# Reshaping a minibinder for an Azospirillum invasion associated locus B protein

A binding site built largely from β-strands poses an awkward chemical problem. Backbone groups need hydrogen-bond partners, oily side chains need cover, and charged residues lie close to both. Such was the site on this target, an invasion associated locus B family protein from Azospirillum (the sequence may cover just one domain). The starting binder had 68 residues, with three helices and a short strand.

Target: MTAMRKAIITGALAALPLLMSGAPAIAVEPGKTFGDWQTECETPPDGKPRCFLSQTRVMENKEAKQATRILKASLGYFAPDGKGVMVVILPLGVDLRAGAALTIDDGKPLPLTYQQCIQDGCLANAPMDEATLTALRRSKGAQIAVRPYGGTQAVAFPISTKGITDGLAALKP

Starting binder: QDFLTEIARNSFNKDSPGIRIELDSSSISKEAAESMAEALKAQLESGASTSENAKQQYEVFKEAAKSQ

Here is the predicted structure of the unmutated complex.
């Protein structure tokens, strides 16, 4: 009578390939704060996510008991050619022929070119070459000036440049 | 062109709080605030915009002009 063999399961089986710690190439983390800028990601019609730094300037609205958005600046490498760009949405009612301008510290005004006005504001942009990005990184502050339609005086909106150095570095690994 | 516009529009229309930094209304002259308010009013009265944000912008520039 052959005795019944107990099956010995010698299965020290193998670490799964799941322990391959090849980290995925992690793009920019949306919602990360760099000083006065926050990372934000949008997916344009080409289907490829683009990430950038954003800052919204607001004014208190005492009647609505909350802040009212006045402008939003988006800064990064989100143009189709991957070069530096700033895009700003500005209030309606601006003089498009007078244009808009970015001034970094006491530097020469850089034109922002209006592209379109929509229900919520007017969109303007400029390329950000490396000299301009360096000026932003080194700056104490900047401002965006517009002219109200029918007005003779420009309106300058300050924008903070705090965190641009680390924020731009995070956009380009 | 529509590429950057689409990104900016979608970003602005988000109801996400993001980083929001107050503009000091004293940094805007009375005349500049009045001009912004009048220009926004014209856009709203003509029907060029019905945006709630544009209506609120009119109110805050009007108030800034009064408080100067």
């Amino acid at each position: 009578m052959t005795a019944m063999r107990k099956a010995i399961i010698t299965g020290a089986l193998a670490a799964l390939p799941l322990l391959m710690s090849g980290a995925p190439a992690i793009a920019v983390e949306p919602g990360k704060t760099f000083g006065d800028w926050q990372t934000e990601c949008e997916t344009p019609p080409d289907g490829k996510p683009r990430c950038f730094l954003s800052q919204t300037r607001v004014m208190e609205n005492k009647e609505a008991k909350q802040a009212t958005r006045i402008l939003k600046a988006s800064l990064g490498y989100f143009a189709p050619d991957g070069k530096g760009v700033m895009v700003v949405i500005l209030p309606l009612g601006v003089d498009l022929r007078a244009g808009a301008a970015l001034t970094i510290d006491d530097g020469k005004p850089l034109p922002l070119t209006y592209q379109q006005c929509i229900q919520d504001g007017c969109l303007a942009n400029a390329p950000m070459d490396e000299a301009t990005l360096t000026a932003l990184r080194r700056s104490k502050g900047a401002q965006i000036a517009v002219r109200p339609y029918g007005g003779t005086q420009a309106v300058a909106f300050p924008i903070s440049t705090k965190g641009i150095t680390d924020g731009l570095a995070a956009l380009k690994p | 062109q529509d590429f950057l516009t689409e990104i900016a529009r979608n970003s602005f229309n988000k109801d996400s709080p993001g980083i929001r930094i107050e503009l000091d209304s004293s940094s805007i002259s009375k005349e500049a605030a009045e001009s912004m308010a009048e220009a926004l009013k014209a856009q709203l009265e003509s029907g060029a915009s019905t945006s709630e944000n544009a209506k609120q912008q009119y109110e805050v520039f009007k108030e800034a002009a009064k408080s100067q």

All structures here were computed, and each mutation's effect was inferred from how a model rated the interface, without any measurement. Mutations always refer to the binder, and each step was compared with the best design so far, the current lead.

## Step 1: L23N/L40F

The binder's Leu23, just past its strand, lay against the target's Arg57, Met59, Ile70, Phe157 and Pro158, while Leu40 touched target Leu92. Once both mutations were made, the predicted interaction was undermined.

Phe40 added contact with target Pro91, but Asn23 only grazed Met59 and lost the backbone pairing with Val58. A polar amide probably suited this oily patch poorly.

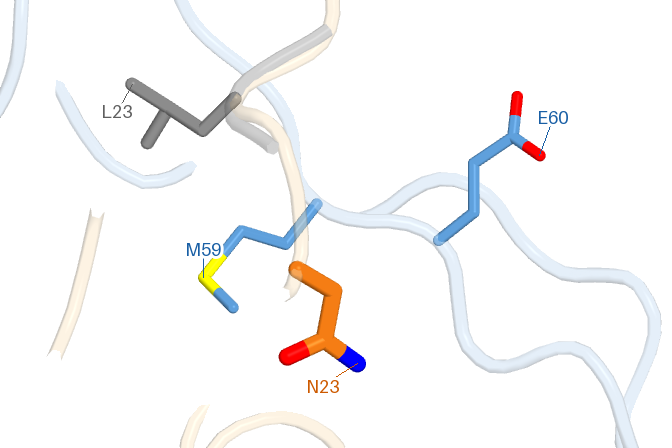
L23N near target Met59 and Glu60, with the old binder laid onto the new pose, the old side chain gray, the new one orange and target residues blue. In every panel, a dashed line is a polar contact in that particular model; the text counts only contacts that most of the models share.

## Step 2: F12Y/N13R/I21E/Q43T

Phe12 rested on the target's Arg69, Lys72, Ile89 and Asp120, and Asn13 brushed Asp120. Ile21 met target Asp36, Gln55 and Arg57, and Gln43 met Gly93. The effect on predicted binding was about neutral.

Tyr12 kept the ring's contacts, Arg13 found no partner, and Thr43 shifted to target Leu92. Glu21 sat near the like-charged Asp36 but still paired with the target's backbone, which may explain the tolerance.

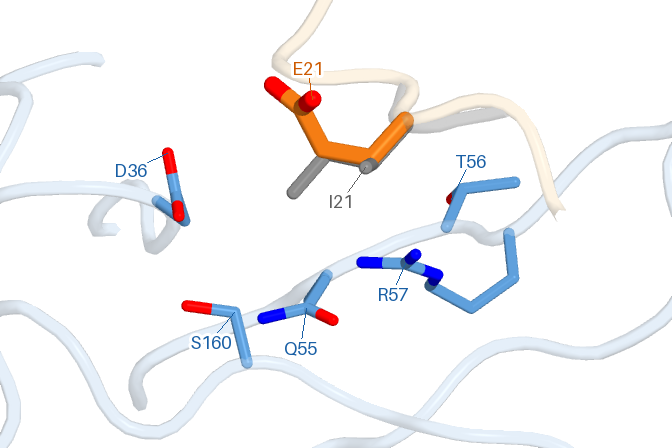
I21E beside target Asp36, Gln55, Thr56 and Arg57.

## Step 3: N10R/D15K/I21V/E63Q

Asn10 barely reached the target's Glu42, Ile21 sat in the paired strand, and neither Asp15 nor Glu63 had a steady partner. Relative to the current lead, predicted binding improved, and this design took over.

Arg10 lay along target Glu42 and hydrogen-bonded to the Thr43 backbone, while Gln63 bonded to Asn61 and the Lys62 backbone. Val21 kept the strand pairing, and Lys15 stayed free. The new polar contacts plausibly helped, though no mutation could be credited alone.

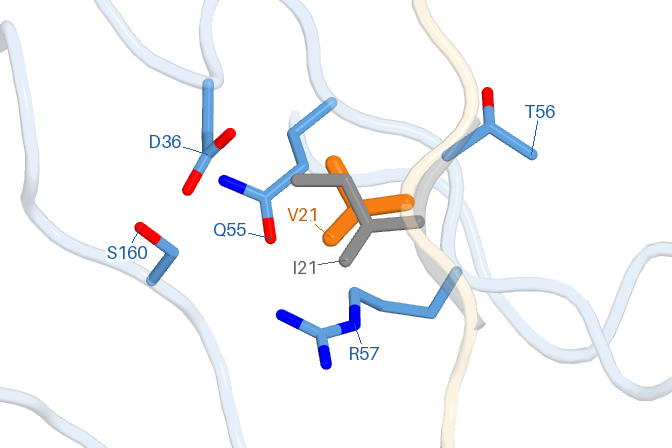
I21V beside target Asp36, Gln55, Thr56 and Arg57.

## Step 4: S11D/F12W/Q57N/Q63I

Ser11 hydrogen-bonded to the target's Glu40 and Lys72, next to the ring of Phe12. Gln57 bonded to the target's Arg69 backbone, and Gln63 to Asn61 and Lys62. With these mutations, the modelled interaction weakened.

Asp11 lost its contacts, perhaps repelled by Glu40, and Trp12 moved to target Thr56, Val58 and Arg69. Asn57 added a bond to target Thr68, but Ile63 could not replace the glutamine's bonds.

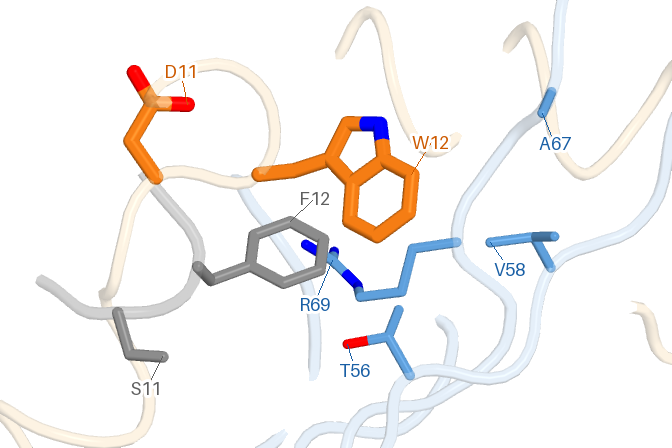
F12W and S11D with target Thr56, Val58, Ala67 and Arg69, the old binder laid onto the new pose.

## Step 5: R10L/S11A/M36I/S49R

Arg10 and Ser11 tied the first helix to the target's Thr43, Glu40 and Lys72. Met36 covered target Pro91, Pro148 and Val155, and Ser49 bonded to Gln119. The effect on predicted binding was a large reduction.

Leu10 turned to target Phe52 and Phe78, Ala11 to Ile89, and Arg49 to Ile118, while Ile36 traded Pro91 for Phe157. The new packing apparently could not repay the hydrogen bonds lost at binder positions 10, 11 and 49.

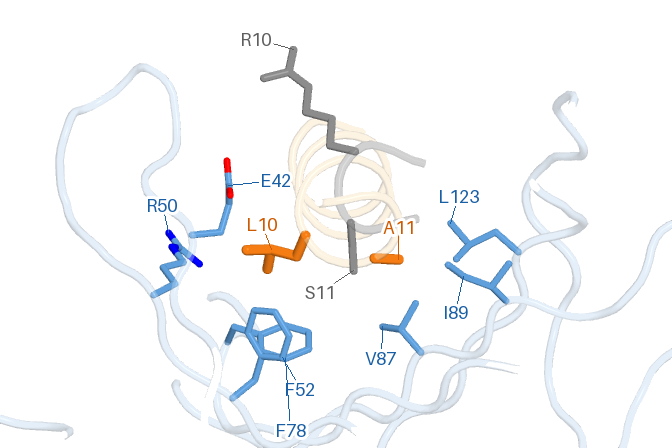
S11A and R10L with target Glu42, Phe52, Phe78 and Ile89, the old binder laid onto the new pose.

## Step 6: P17S/E22P

Pro17 had no steady target contact. Glu22 made a backbone hydrogen bond to the target's Arg57, but its charge sat near Glu60. Against the current lead, computed binding improved, and both mutations were carried forward.

Pro22 kept the bond without the charge, and Ser17 brushed target Lys72. Relief of repulsion was a likely contributor, and proline may also have stiffened the strand's end.

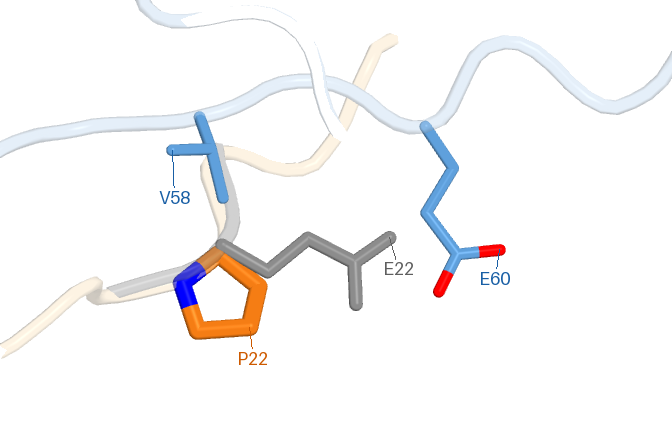
E22P beside target Val58 and Glu60.

## Step 7: I28V/A33N

Ile28 touched the target's Met59 and Phe157, whereas Ala33 had no steady partner. Once these were replaced, the predicted interaction was weaker.

The shorter Val28 lost Met59, which Asn33 only skimmed, and binder Leu23 slipped off Phe157. Either mutation could have loosened this hydrophobic cluster.

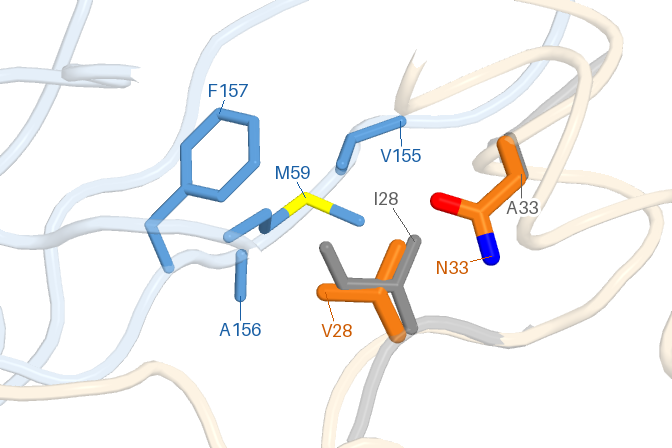
I28V and A33N near target Met59, Val155 and Phe157.

## Step 8: E6R/N53Q

Glu6 leaned on the target's Pro45, and Asn53 bonded to its Arg69 backbone. The effect on modelled binding was a reduction.

Arg6 formed a salt bridge with target Glu42, and Gln53 kept its bond while reaching Leu92 and Asp120. These gains did not explain the result, although the first helix did lose contact with target Pro44 and Pro80.

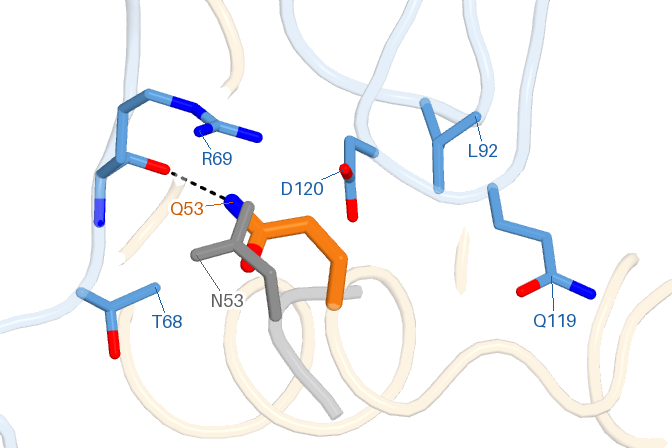
N53Q among target Arg69, Leu92 and Asp120.

## Step 9: F12W/D24P/S25L/N53Q

Phe12 and Asn53 both engaged the target's Arg69, Asp24 was free, and Ser25 grazed target Met59. Predicted binding stayed about level with the current lead, which was retained.

Trp12 held the phenylalanine's site and added a hydrogen bond to target Asp120. Leu25 settled on Met59, Pro24 brushed it, and Gln53 kept its bond. Tryptophan could evidently fit, casting suspicion on its companions in step 4, notably S11D.

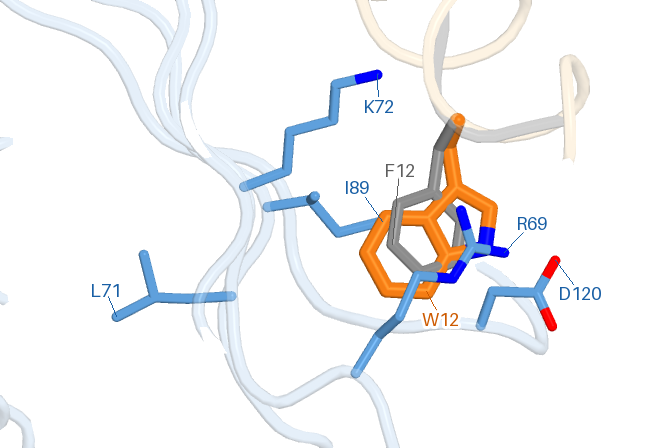
F12W among target Arg69, Lys72, Ile89 and Asp120.

## Step 10: R9F/S17A/L23V/S51D

Arg9 hydrogen-bonded to the target's Gln116, and Ser51 to its Asp120. Ser17 grazed target Lys72, and Leu23 filled the patch around Met59. With all four changed, the predicted interaction was severely undermined.

Phe9 and Asp51 lost those bonds, Ala17 barely touched the target, and Val23 no longer reached Arg57 or Phe157. Thinner packing and an acid placed near Asp120 may both have hurt.

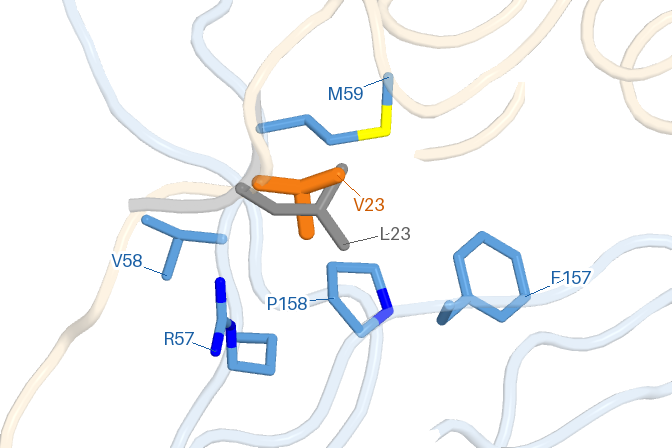
L23V with target Arg57, Met59, Phe157 and Pro158.

## Step 11: I7D/V21Q/L23F/Q43D

Ile7 nestled among the target's Pro44, Arg50, Phe52 and Phe78. Val21 and Leu23 flanked target Arg57, and Gln43 touched Leu92 and Gly93. The effect on computed binding was a steep drop.

Asp7 gained a salt bridge with target Arg50 but abandoned both aromatic rings, probably a costly trade. Gln21 lost target Gln55, Asp43 bonded to the Gly93 backbone, and Phe23 broadened its contacts without rescuing the design.

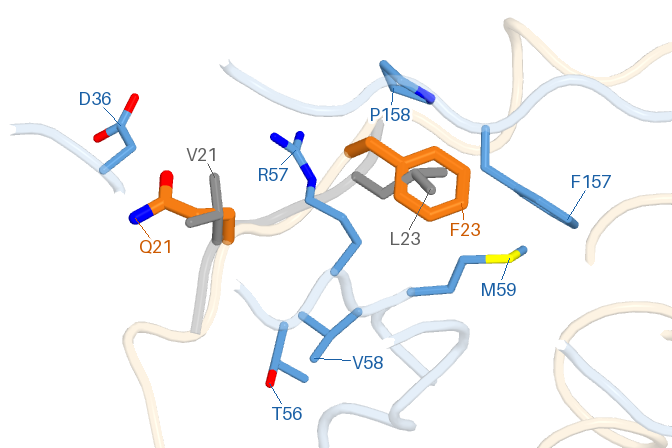
L23F and V21Q with target Asp36, Arg57, Met59 and Phe157.

## Step 12: S16F/I19L

Ser16 had no steady partner, while Ile19 lay on the target's Asp36, Trp37 and Gln38. Relative to the current lead, predicted binding was essentially unchanged, so the lead stood.

Phe16 reached target Thr56, Val58 and Arg69. Leu19 kept the packing but lost a backbone bond to Thr56, so gain and loss may have cancelled.

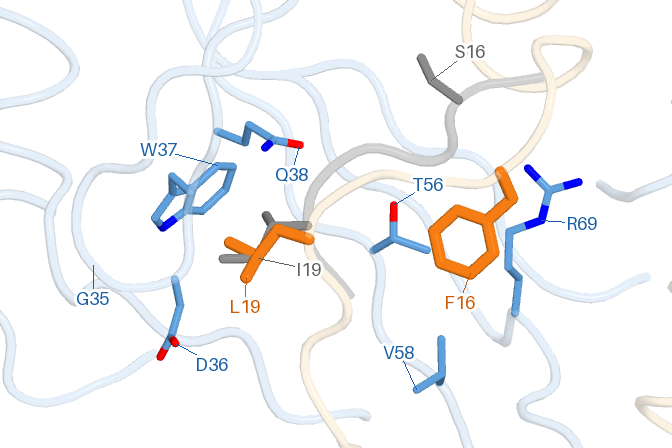
I19L and S16F with target Trp37, Gln38, Thr56 and Arg69.

## Step 13: S16F/A33N

Neither Ser16 nor Ala33 touched the target steadily. Once both were mutated, the modelled interaction weakened.

Phe16 again found target Thr56 and Arg69. As in step 7, Asn33 skimmed Met59 and binder Leu23 lost Phe157. That repetition pointed toward A33N, though it was never tested alone.

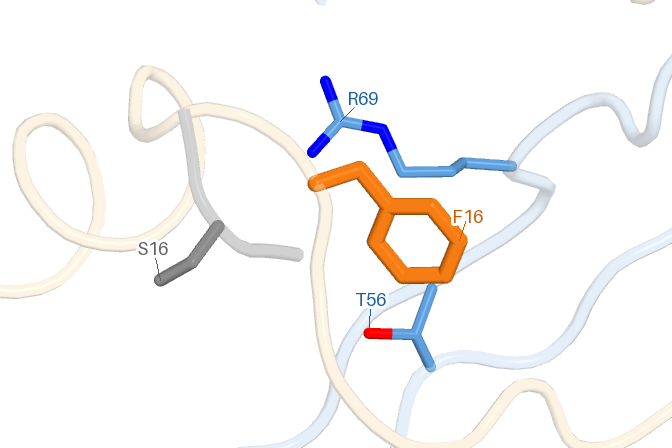
S16F beside target Thr56 and Arg69.

## Step 14: R10N/F12E/R20E/S49L

Arg10 bonded to the target's Thr43, Phe12 sat by Ile89, Arg20 lay near the like-charged Arg69, and Ser49 bonded to Gln119. The effect on predicted binding was a decline.

Asn10 bonded to target Glu42, Glu20 kept only Val58, and Leu49 moved to Leu92. Glu12 left the ring's site for Ile118 and Asp120, a loss that probably outweighed any relief of repulsion at position 20.

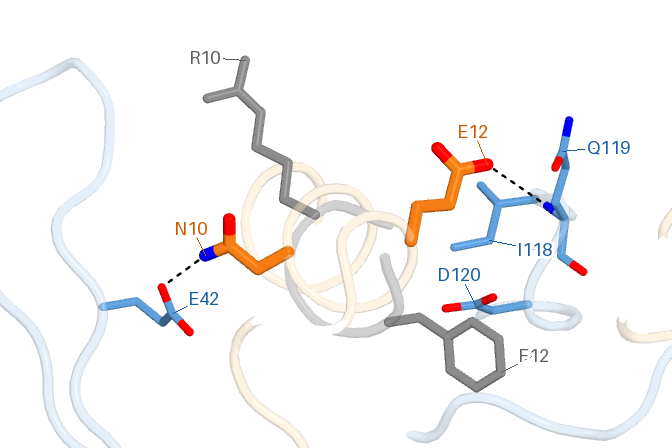
F12E and R10N with target Glu42, Ile118 and Asp120, the old binder laid onto the new pose.

## Step 15: G18K/V21K/S29K/S35L

Gly18 and Ser29 grazed the target's Gln38 and Gln153 respectively, Val21 touched Asp36, Gln55 and Arg57, and Ser35 touched Pro148. Against the current lead, predicted binding deteriorated sharply.

Lys21 formed a salt bridge with target Asp36 and Leu35 added Gly151, while Lys18 and Lys29 made little or no contact. Binder Ile19 lost target Trp37 and its Thr56 pairing, hinting at a disturbed approach to the strand, but the contacts did not explain so large a fall.

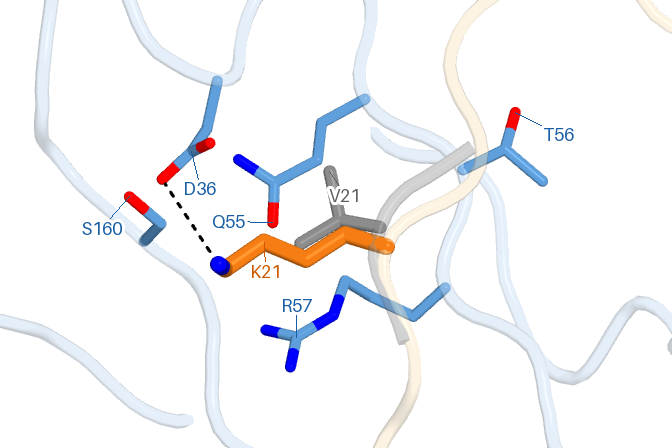
V21K beside target Asp36, Gln55, Thr56 and Arg57.

## Step 16: I7W/R10K

Ile7 occupied the pocket by the target's Phe52 and Phe78, and Arg10 lay along Glu42. With both mutations, the predicted interaction was undermined.

Trp7 kept the pocket contacts and added Glu42, which Lys10 left while still bonding to Thr43. Binder Leu4 lost target Val87, so the larger ring may have nudged the helix.

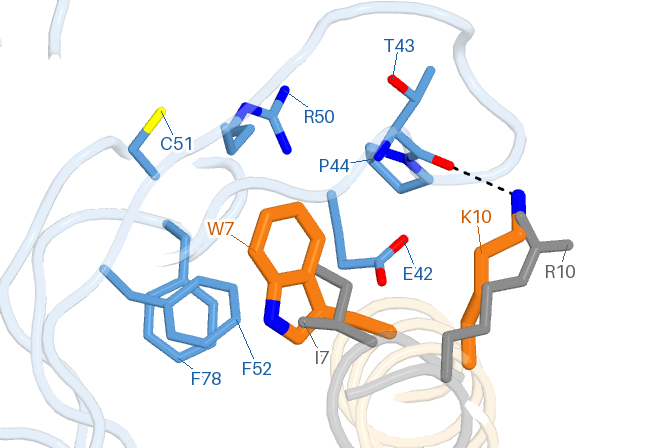
I7W and R10K with target Glu42, Thr43, Phe52 and Phe78.

## What this target wants from a binder

The best design came from step 6 and carried N10R/D15K/P17S/I21V/E22P/E63Q. It ranked above the start, with a confidently predicted interface.

Final binder: QDFLTEIARRSFNKKSSGIRVPLDSSSISKEAAESMAEALKAQLESGASTSENAKQQYEVFKQAAKSQ

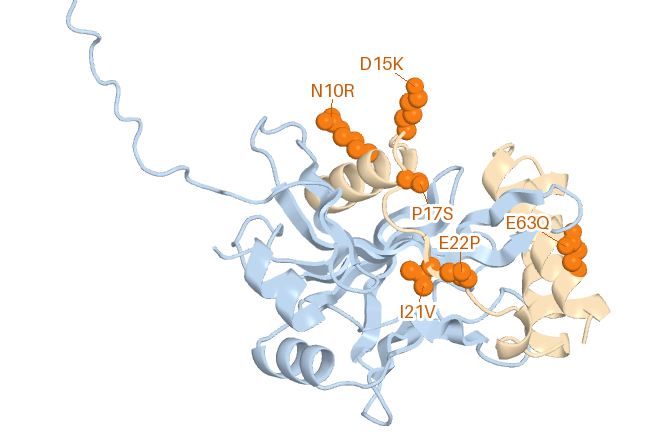
The final complex, with the target pale blue, the binder pale orange and side chains that differ from the start as orange spheres.

On the binder's first helix, the predictions favored hydrophobic Leu4 and medium-sized Ile7 against the target's Phe78, a small hydroxyl at position 11 for Glu40 and Lys72, and an aromatic ring at 12. Arg9, Arg10 and Lys14 supplied polar contacts to target Gln116, Thr43, Glu40 and Glu42.

Further along, they favored backbone pairing with target Thr56 and Val58, a compact branched residue at binder position 21, and uncharged proline at 22. Binder Leu23, Ile28 and Phe61 covered the target's Met59 and Phe157. Ser49 and Ser51 bonded to target Gln119 and Asp120, and Gln63 to Asn61.

Because mutations came in groups, the warnings remain inferences. The predictions disfavored designs that put acids at binder positions 7, 11, 12 or 51, replaced Leu23, or introduced Asn33. Extra contacts, even salt bridges, did not reliably improve modelled binding when established packing or hydrogen bonds were lost.